# Nanobody edits against a PPOX class F420-dependent oxidoreductase

The target was a PPOX class F420-dependent oxidoreductase from Actinomycetes.

Target sequence: MTATTDEELERLGAATYVSLTTFRRDGRAVATPVWASREADALWVWTEAGSGKVKRLHHDSRVLLAPCDARGRLQGAHVEGTARVSSAPEDLERVTRLHAAKYRLAFHAWRTLGRLVRGLPEYVAVEITLP

Starting nanobody, numbered sequentially: QLQLVESGGGLVQAGGSMRLSCAASGYYDPDAWGWHRQAPGKQRELVAKIYNGKTDYDDSVKGRFTISRDNTKNTVYLQMNSLKVEDTAVYYCAAIFDIVTFPVYWGQGTQVTVSS

Computed backbone of the complex, before any changes:
């Protein structure tokens, strides 16, 4: 891993929110502010399996990433990446452990409230690597 | 930037119909949508929501209101039929862009006035 790639992963992993850009089949970009956590040479995202962003990633694994605020206002330059969607138990354990460590009580409160309000959606892990 | 823009409000006679629209700006695709309303002197209340193809309605509007979305336009609609004076309120669009990690976003609101 290059020093520039390490610097970009550190910047993205330190941001509270990351703007995740995915692409429709017609090439149109779609952005979503998400939580993201770094481990080693990857960023990890935890999201719903049936979401639009996951459907787009099954079609096109290229992504753009930039730090942003909760409303999606960009706080830095975009970086290109490649996403791998996984439902493997070890990847789900990894991303939830990383999010629990980074987001602390907010992560646990949101999970508990979400289960009571929205039921128990099917989740996936998204591993994002930079070139 | 994330923006929700409501439209379609206005004045309507009781028994009439009206359709509200809410569009997410640019290239944003919400996981879930909702409509809320706030009548004068009352608290904001949920009217309808749509998530993963499933809809849910407040009892006061069931059978009269229909929420729907256009997946190609990142737009949600509220079709309001058989309007009553008590439906008079400011109607707010709400969206969640990632249900795991993102808070509820609100529009600016659009006034609906039902006259007798």
């Amino acid at each position: 891993m290059t020093a520039t790639t390490d610097e970009e992963l550190e910047r993205l992993g330190a941001a509270t929110y990351v703007s995740l850009t995915t692409f429709r089949r017609d090439g149109r970009a779609v952005a979503t502010p998400v939580w993201a956590s770094r481990e080693a040479d990857a960023l990890w995202v935890w999201t719903e399996a049936g979401s639009g962003k996951v459907k787009r990633l099954h079609h096109d694994s290229r992504v753009l990433l930039a730090p942003c605020d909760a409303r999606g206002r960009l706080q830095g330059a975009h970086v290109e990446g490649t996403a791998r969607v996984s439902s493997a138990p070890e990847d789900l354990e990894r991303v939830t452990r990383l999010h629990a460590a980074k987001y602390r009580l907010a992560f646990h409160a949101w999970r508990t409230l979400g289960r009571l309000v929205r039921g128990l959606p099917e989740y996936v892990a998204v591993e994002i690597t930079l070139p | 930037q994330l923006q929700l823009v409501e439209s379609g409000g206005g004045l309507v006679q009781a028994g009439g119909s009206m359709r509200l629209s809410c569009a997410a700006s640019g290239y944003y695709d919400p996981d879930a949508w909702g409509w809320h309303r706030q009548a004068p002197g009352k608290q904001r209340e949920l009217v309808a929501k749509i998530y993963n193809g499933k809809t849910d309605y407040d009892d006061s509007v069931k059978g009269r209101f229909t929420i729907s979305r256009d997946n190609t336009k990142n737009t949600v609609y509220l079709q309001m039929n058989s309007l009553k004076v008590e439906d008079t309120a400011v109607y707010y669009c709400a969206a969640i862009f990632d249900i795991v990690t993102f808070p509820v976003y609100w529009g600016q609101g659009t006034q609906v006035t039902v006259s007798s």

All structures and effects on binding came from computation, not experiment.

## 1. D98P+Y105F

D98P+Y105F, both in the binder's CDR3, was predicted to be damaging, and no reliable complex emerged. D98 had formed a salt bridge with target K53 and a hydrogen bond with target T47, while Y105 had hydrogen-bonded to the backbone of target A70. Losing either the carboxylate or the hydroxyl could have been responsible.

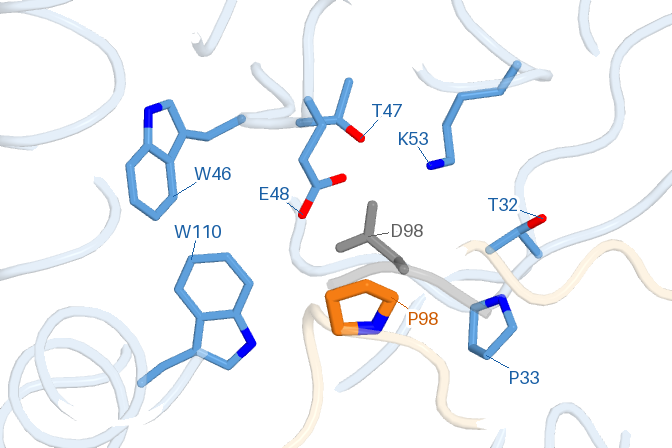
D98P near target T47 and K53, with the old side chain gray, the new one orange and target residues blue. Each close-up shows one of several predicted models, with close polar atoms joined by dashes; the text goes by what most predictions agree on, which may be fewer bonds.

## 2. D31N

D31N in CDR1 was expected to reduce affinity. Asparagine kept the shape of aspartate but lacked the charge that had paired with target K53. That loss may have mattered, although the mutant could not be placed with any certainty.

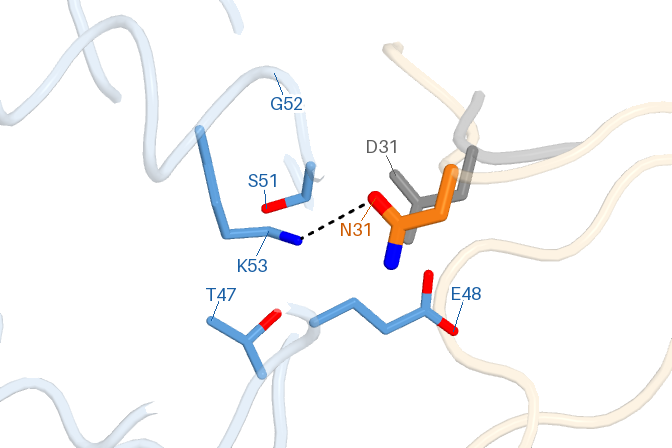
D31N beside target E48, S51 and K53.

## 3. D98L

The single edit D98L was predicted to destabilize the complex, leaving no dependable binding geometry. Leucine could not reproduce aspartate's polar bonds to target T47 and K53, which suggested that hydrophobic bulk was a poor substitute here.

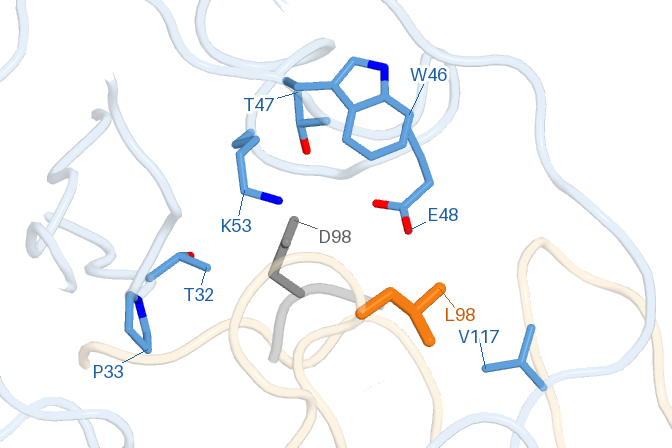
D98L with target P33, T47 and K53.

## 4. Y51N+I99K

Y51N+I99K was predicted to be tolerated, without improving on the parent sequence, and was not kept. In CDR2, N51 gave up tyrosine's hydrogen bond and packing with target E48. In CDR3, K99 traded packing against target E48 and R118 for a salt bridge to E48, and binder L2 gained backbone hydrogen bonding to target R71. Gains and losses may have cancelled.

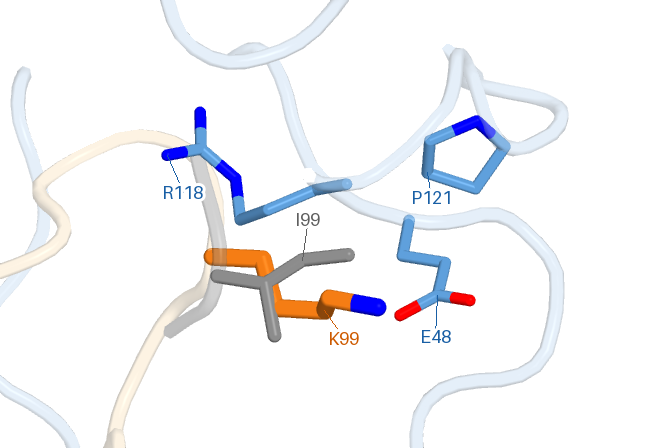
I99K among target E48, R118 and P121.

## 5. Y28L

Lower affinity was expected for Y28L in CDR1. The tyrosine had rested against target A31 and P33, whereas the mutant had no trustworthy placement. Aromatic rings often stack well on proline, and a branched leucine probably fitted that surface less well.

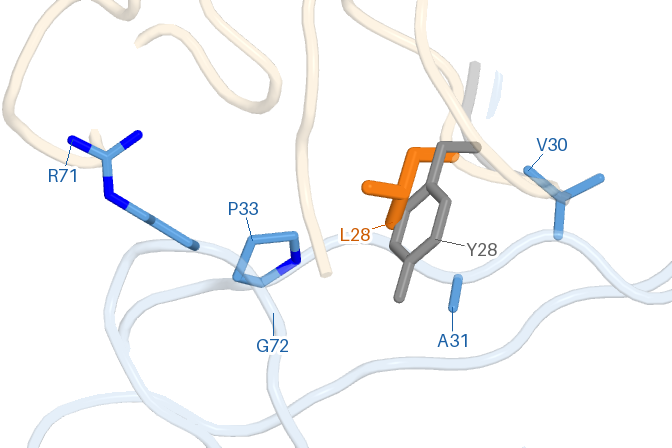
Y28L next to target A31 and P33.

## 6. V100A

V100A in CDR3 was predicted to be neutral and was not carried forward. Alanine lost valine's packing on target T47 but still reached target W46 and Y123, and its backbone still hydrogen-bonded to target W110. The extra methyl groups apparently contributed little.

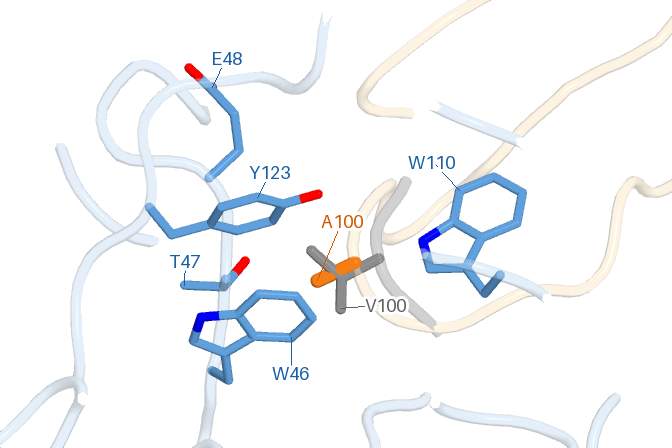
V100A facing target W46, T47, W110 and Y123.

## 7. F97L+T101S

The CDR3 pair F97L+T101S was predicted to be advantageous, and this mutant became the parent sequence. F97 had only grazed the target, whereas L97 packed against target P33. S101 kept threonine's contact with target W35, added a hydrogen bond to its backbone and reached target V34. The smaller side chains may have let the loop settle closer, but neither edit was tested alone.

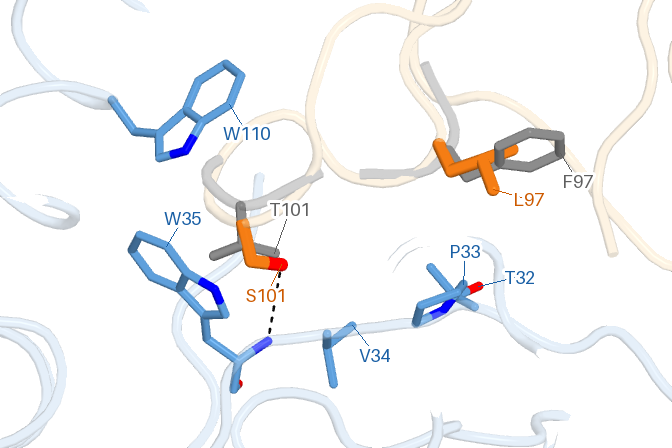
F97L and T101S along target P33, V34 and W35.

## 8. D29S+S101G

D29S+S101G was predicted to be severely damaging, with no credible bound arrangement. Serine could not maintain the salt bridge from CDR1 residue D29 to target R56, and glycine removed the side chain that had lain against target V34 and W35. Their separate costs were unresolved.

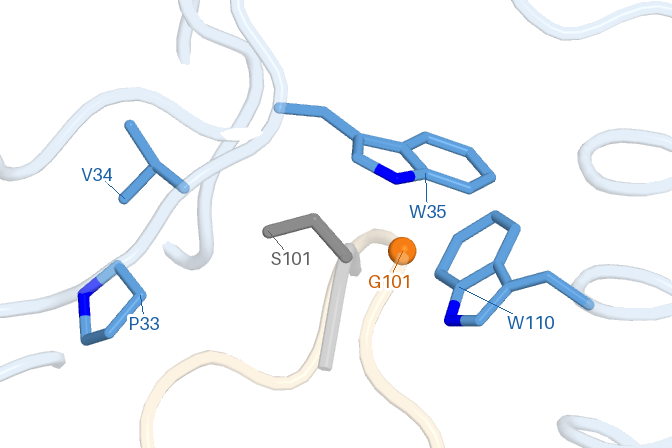
S101G beside target V34 and W35.

## 9. D31Q

D31Q was expected to leave affinity about unchanged, so the parent sequence stayed. Glutamine replaced the salt bridge to target K53 with a hydrogen bond to target E48 and packing on target S51. Its longer reach may have supplied compensation that asparagine could not.

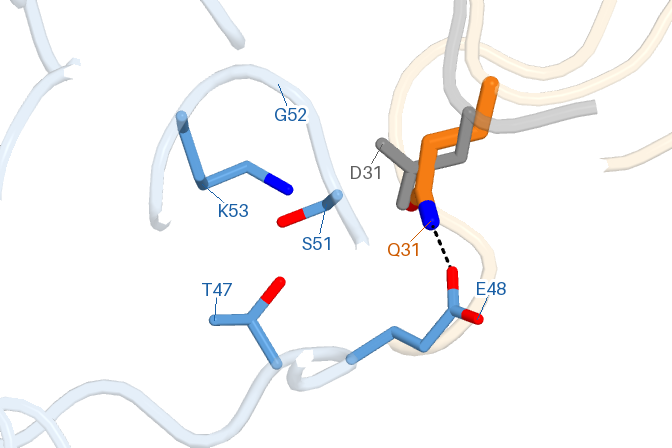
D31Q with target E48, S51 and K53.

## 10. F102G

F102G in CDR3 was predicted to stabilize the complex and was adopted. The contacts did not explain this: phenylalanine had packed against target Y17, P33 and A70, while glycine made no lasting contact. Perhaps the added flexibility eased strain in the loop.

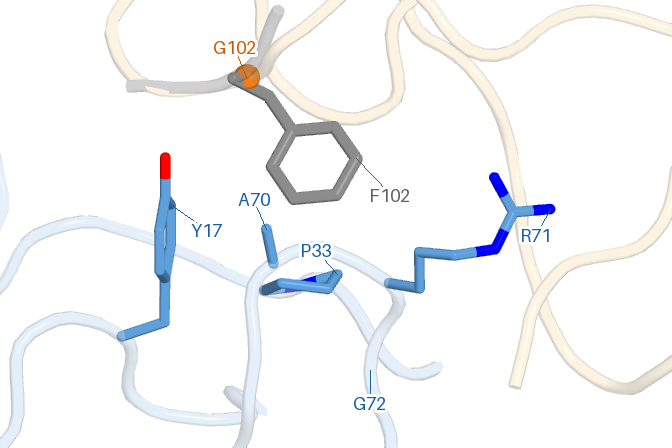
F102G near target Y17, P33 and A70.

## 11. D31G+Y105A

A large drop in affinity was expected for D31G+Y105A, which could not be reliably positioned. It lost both the charge facing target K53 and the tyrosine that had engaged target A70 and R71. Either loss, or both together, could have caused the drop.

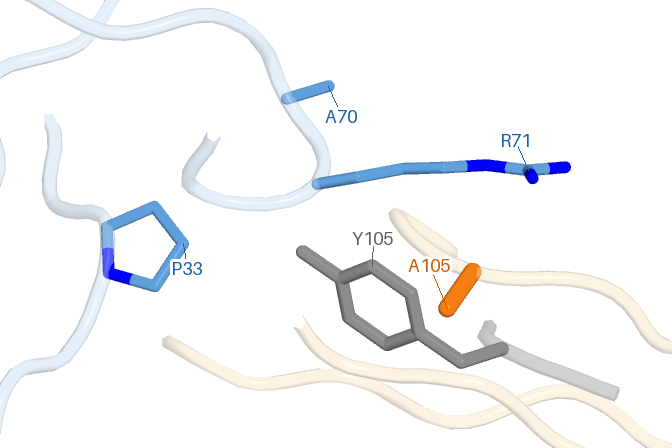
Y105A beside target A70 and R71.

## 12. D29P

D29P was predicted to destabilize the complex strongly, and its binding mode was uncertain. Proline removed the salt bridge to target R56 and may also have distorted CDR1 by restricting its backbone.

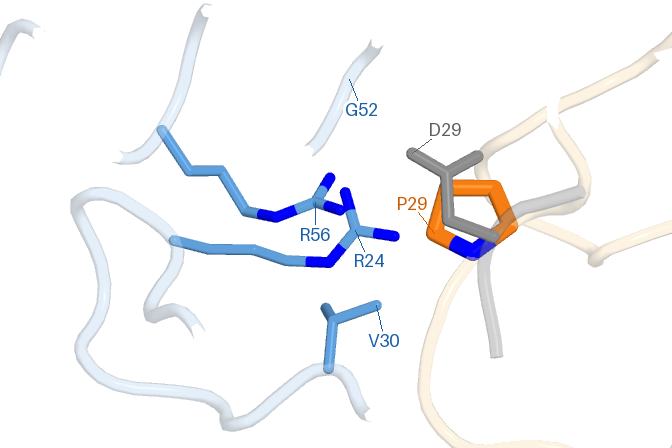
D29P laid onto the earlier design's pose, near target R24 and R56.

## 13. D29L+N52H

D29L+N52H was expected to reduce affinity. In CDR2, H52 hydrogen-bonded to target E48 and the backbone of target G50, which asparagine had scarcely reached. L29, however, only brushed target R56. The new bonds apparently did not make up for the missing salt bridge.

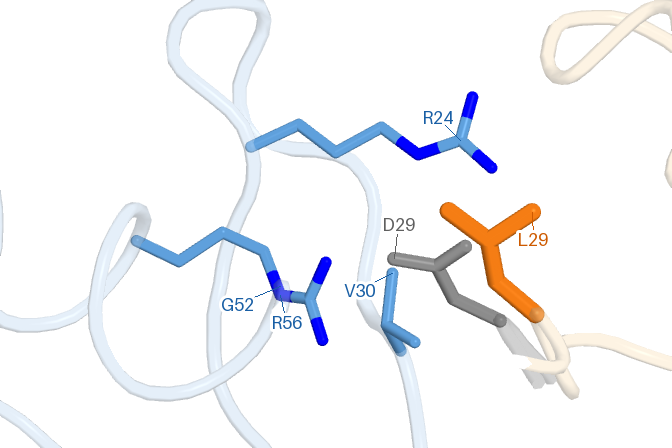
D29L among target R24, V30 and R56.

## 14. D29S+D98Y

D29S+D98Y was predicted to be highly damaging and yielded no convincing complex. The salt bridges to target R56 and K53 from these aspartates were no longer possible, and tyrosine may have been too bulky for the space D98 had occupied.

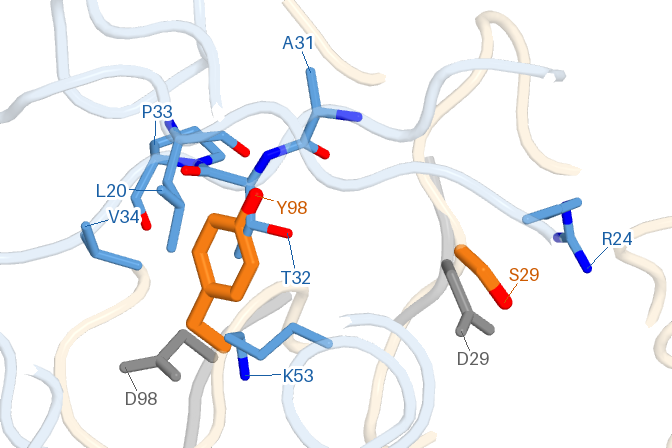
D29S and D98Y laid onto the earlier design's pose, with target R24, V34 and K53.

## 15. Y51N

On its own, Y51N was expected to enhance affinity, and it joined the parent sequence. By this stage tyrosine only packed against target E48, whereas asparagine hydrogen-bonded to it, plausibly a better match for a carboxylate. N51 had not made that bond in mutant 4, where K99 engaged E48 and CDR3 differed in other ways.

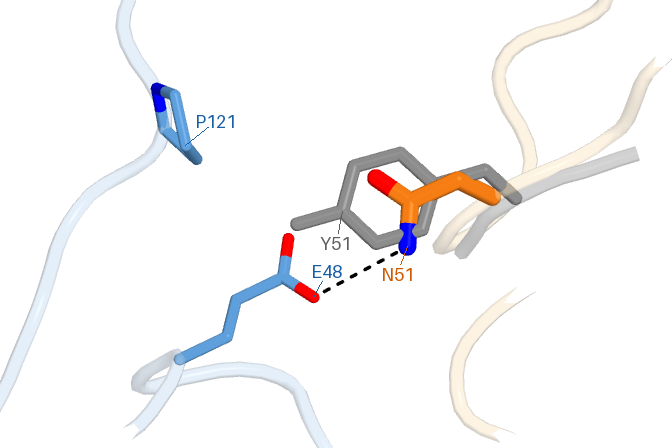
Y51N with target E48 and P121.

## 16. Y27L

Y27L in CDR1 was predicted to be tolerated but was not retained. Both residues made the same backbone-to-backbone hydrogen bond with target A31, which probably explained why the side chain mattered little.

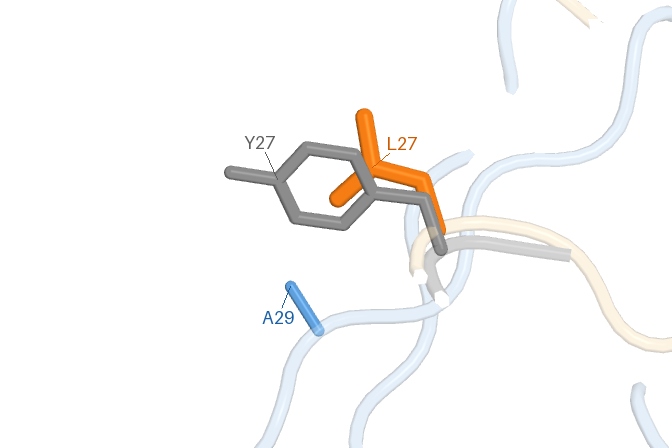
Y27L next to target A29.

## 17. V100G

V100G was predicted to be advantageous and was carried forward. Glycine lost valine's packing on target W46, T47 and Y123, along with the backbone hydrogen bond to target W110. Elsewhere, binder Y28 gained packing on target P33, and binder K49 on target L116 and R118. Since alanine had been neutral, glycine's backbone freedom may have helped the binder reseat.

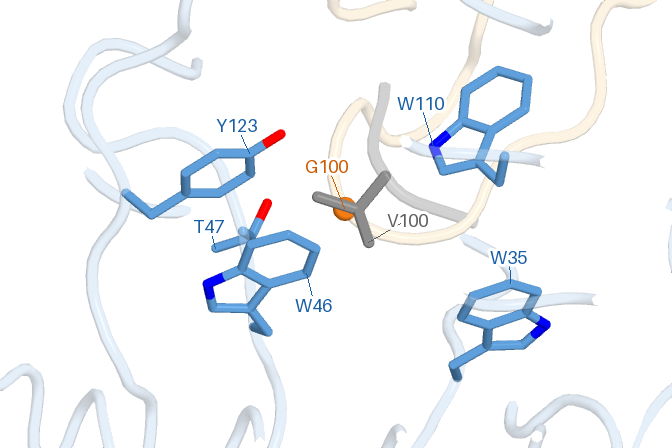
V100G facing target W46, W110 and Y123.

## 18. I96Y

I96Y in CDR3 was expected to reduce affinity sharply and was dropped. Isoleucine had nestled against target W110, R115 and L116. Tyrosine instead lay on target V117 and R118, and binder K49 and A94 both lost their packing on target L116. The larger ring probably disrupted this snug patch.

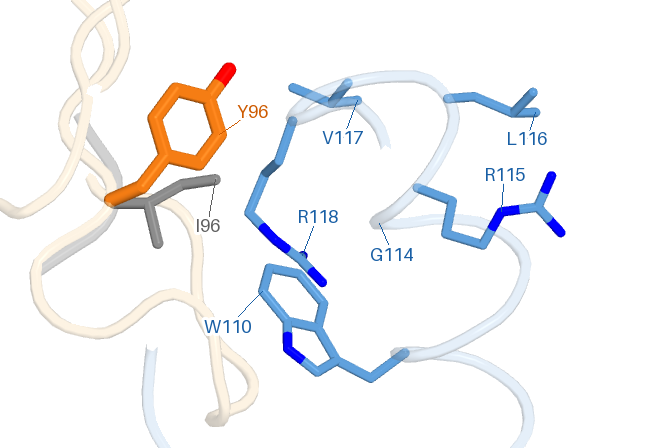
I96Y among target W110, L116, V117 and R118.

## What the predictions favored

The best design carried Y51N+F97L+V100G+T101S+F102G and was predicted to be far more favorable than the start, with a confidently modelled interface.

Final sequence: QLQLVESGGGLVQAGGSMRLSCAASGYYDPDAWGWHRQAPGKQRELVAKINNGKTDYDDSVKGRFTISRDNTKNTVYLQMNSLKVEDTAVYYCAAILDIGSGPVYWGQGTQVTVSS

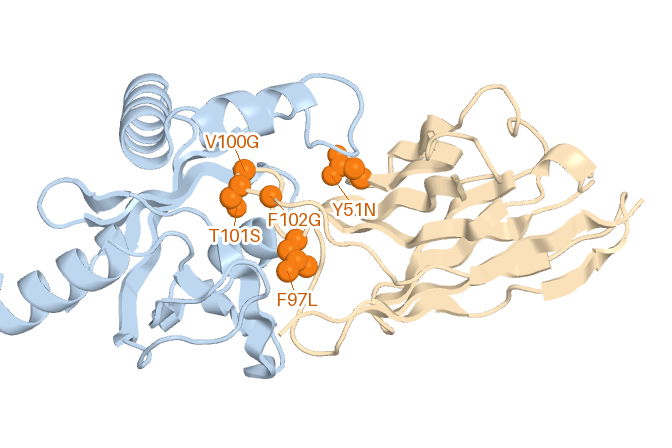
The final complex, with the target pale blue, the binder pale orange and side chains that differ from the start as orange spheres.

The predictions favored aspartates at binder positions 29 and 98, facing target R56 and K53. Position 31 accepted aspartate or glutamine, but not asparagine. For packing, they preferred aromatic Y28 on target P33 and compact, hydrophobic I96 against target W110 and L116. Y105, on target A70 and R71, also looked worth keeping, though it was only ever changed in pairs.

Around those anchors, smaller residues were favored: asparagine at 51 for target E48, leucine at 97 together with serine at 101 along target P33 to W35, and glycines at 100 and 102. The changes to avoid were removing the charge at 29 or 98, losing the ring at 28 and adding one at 96.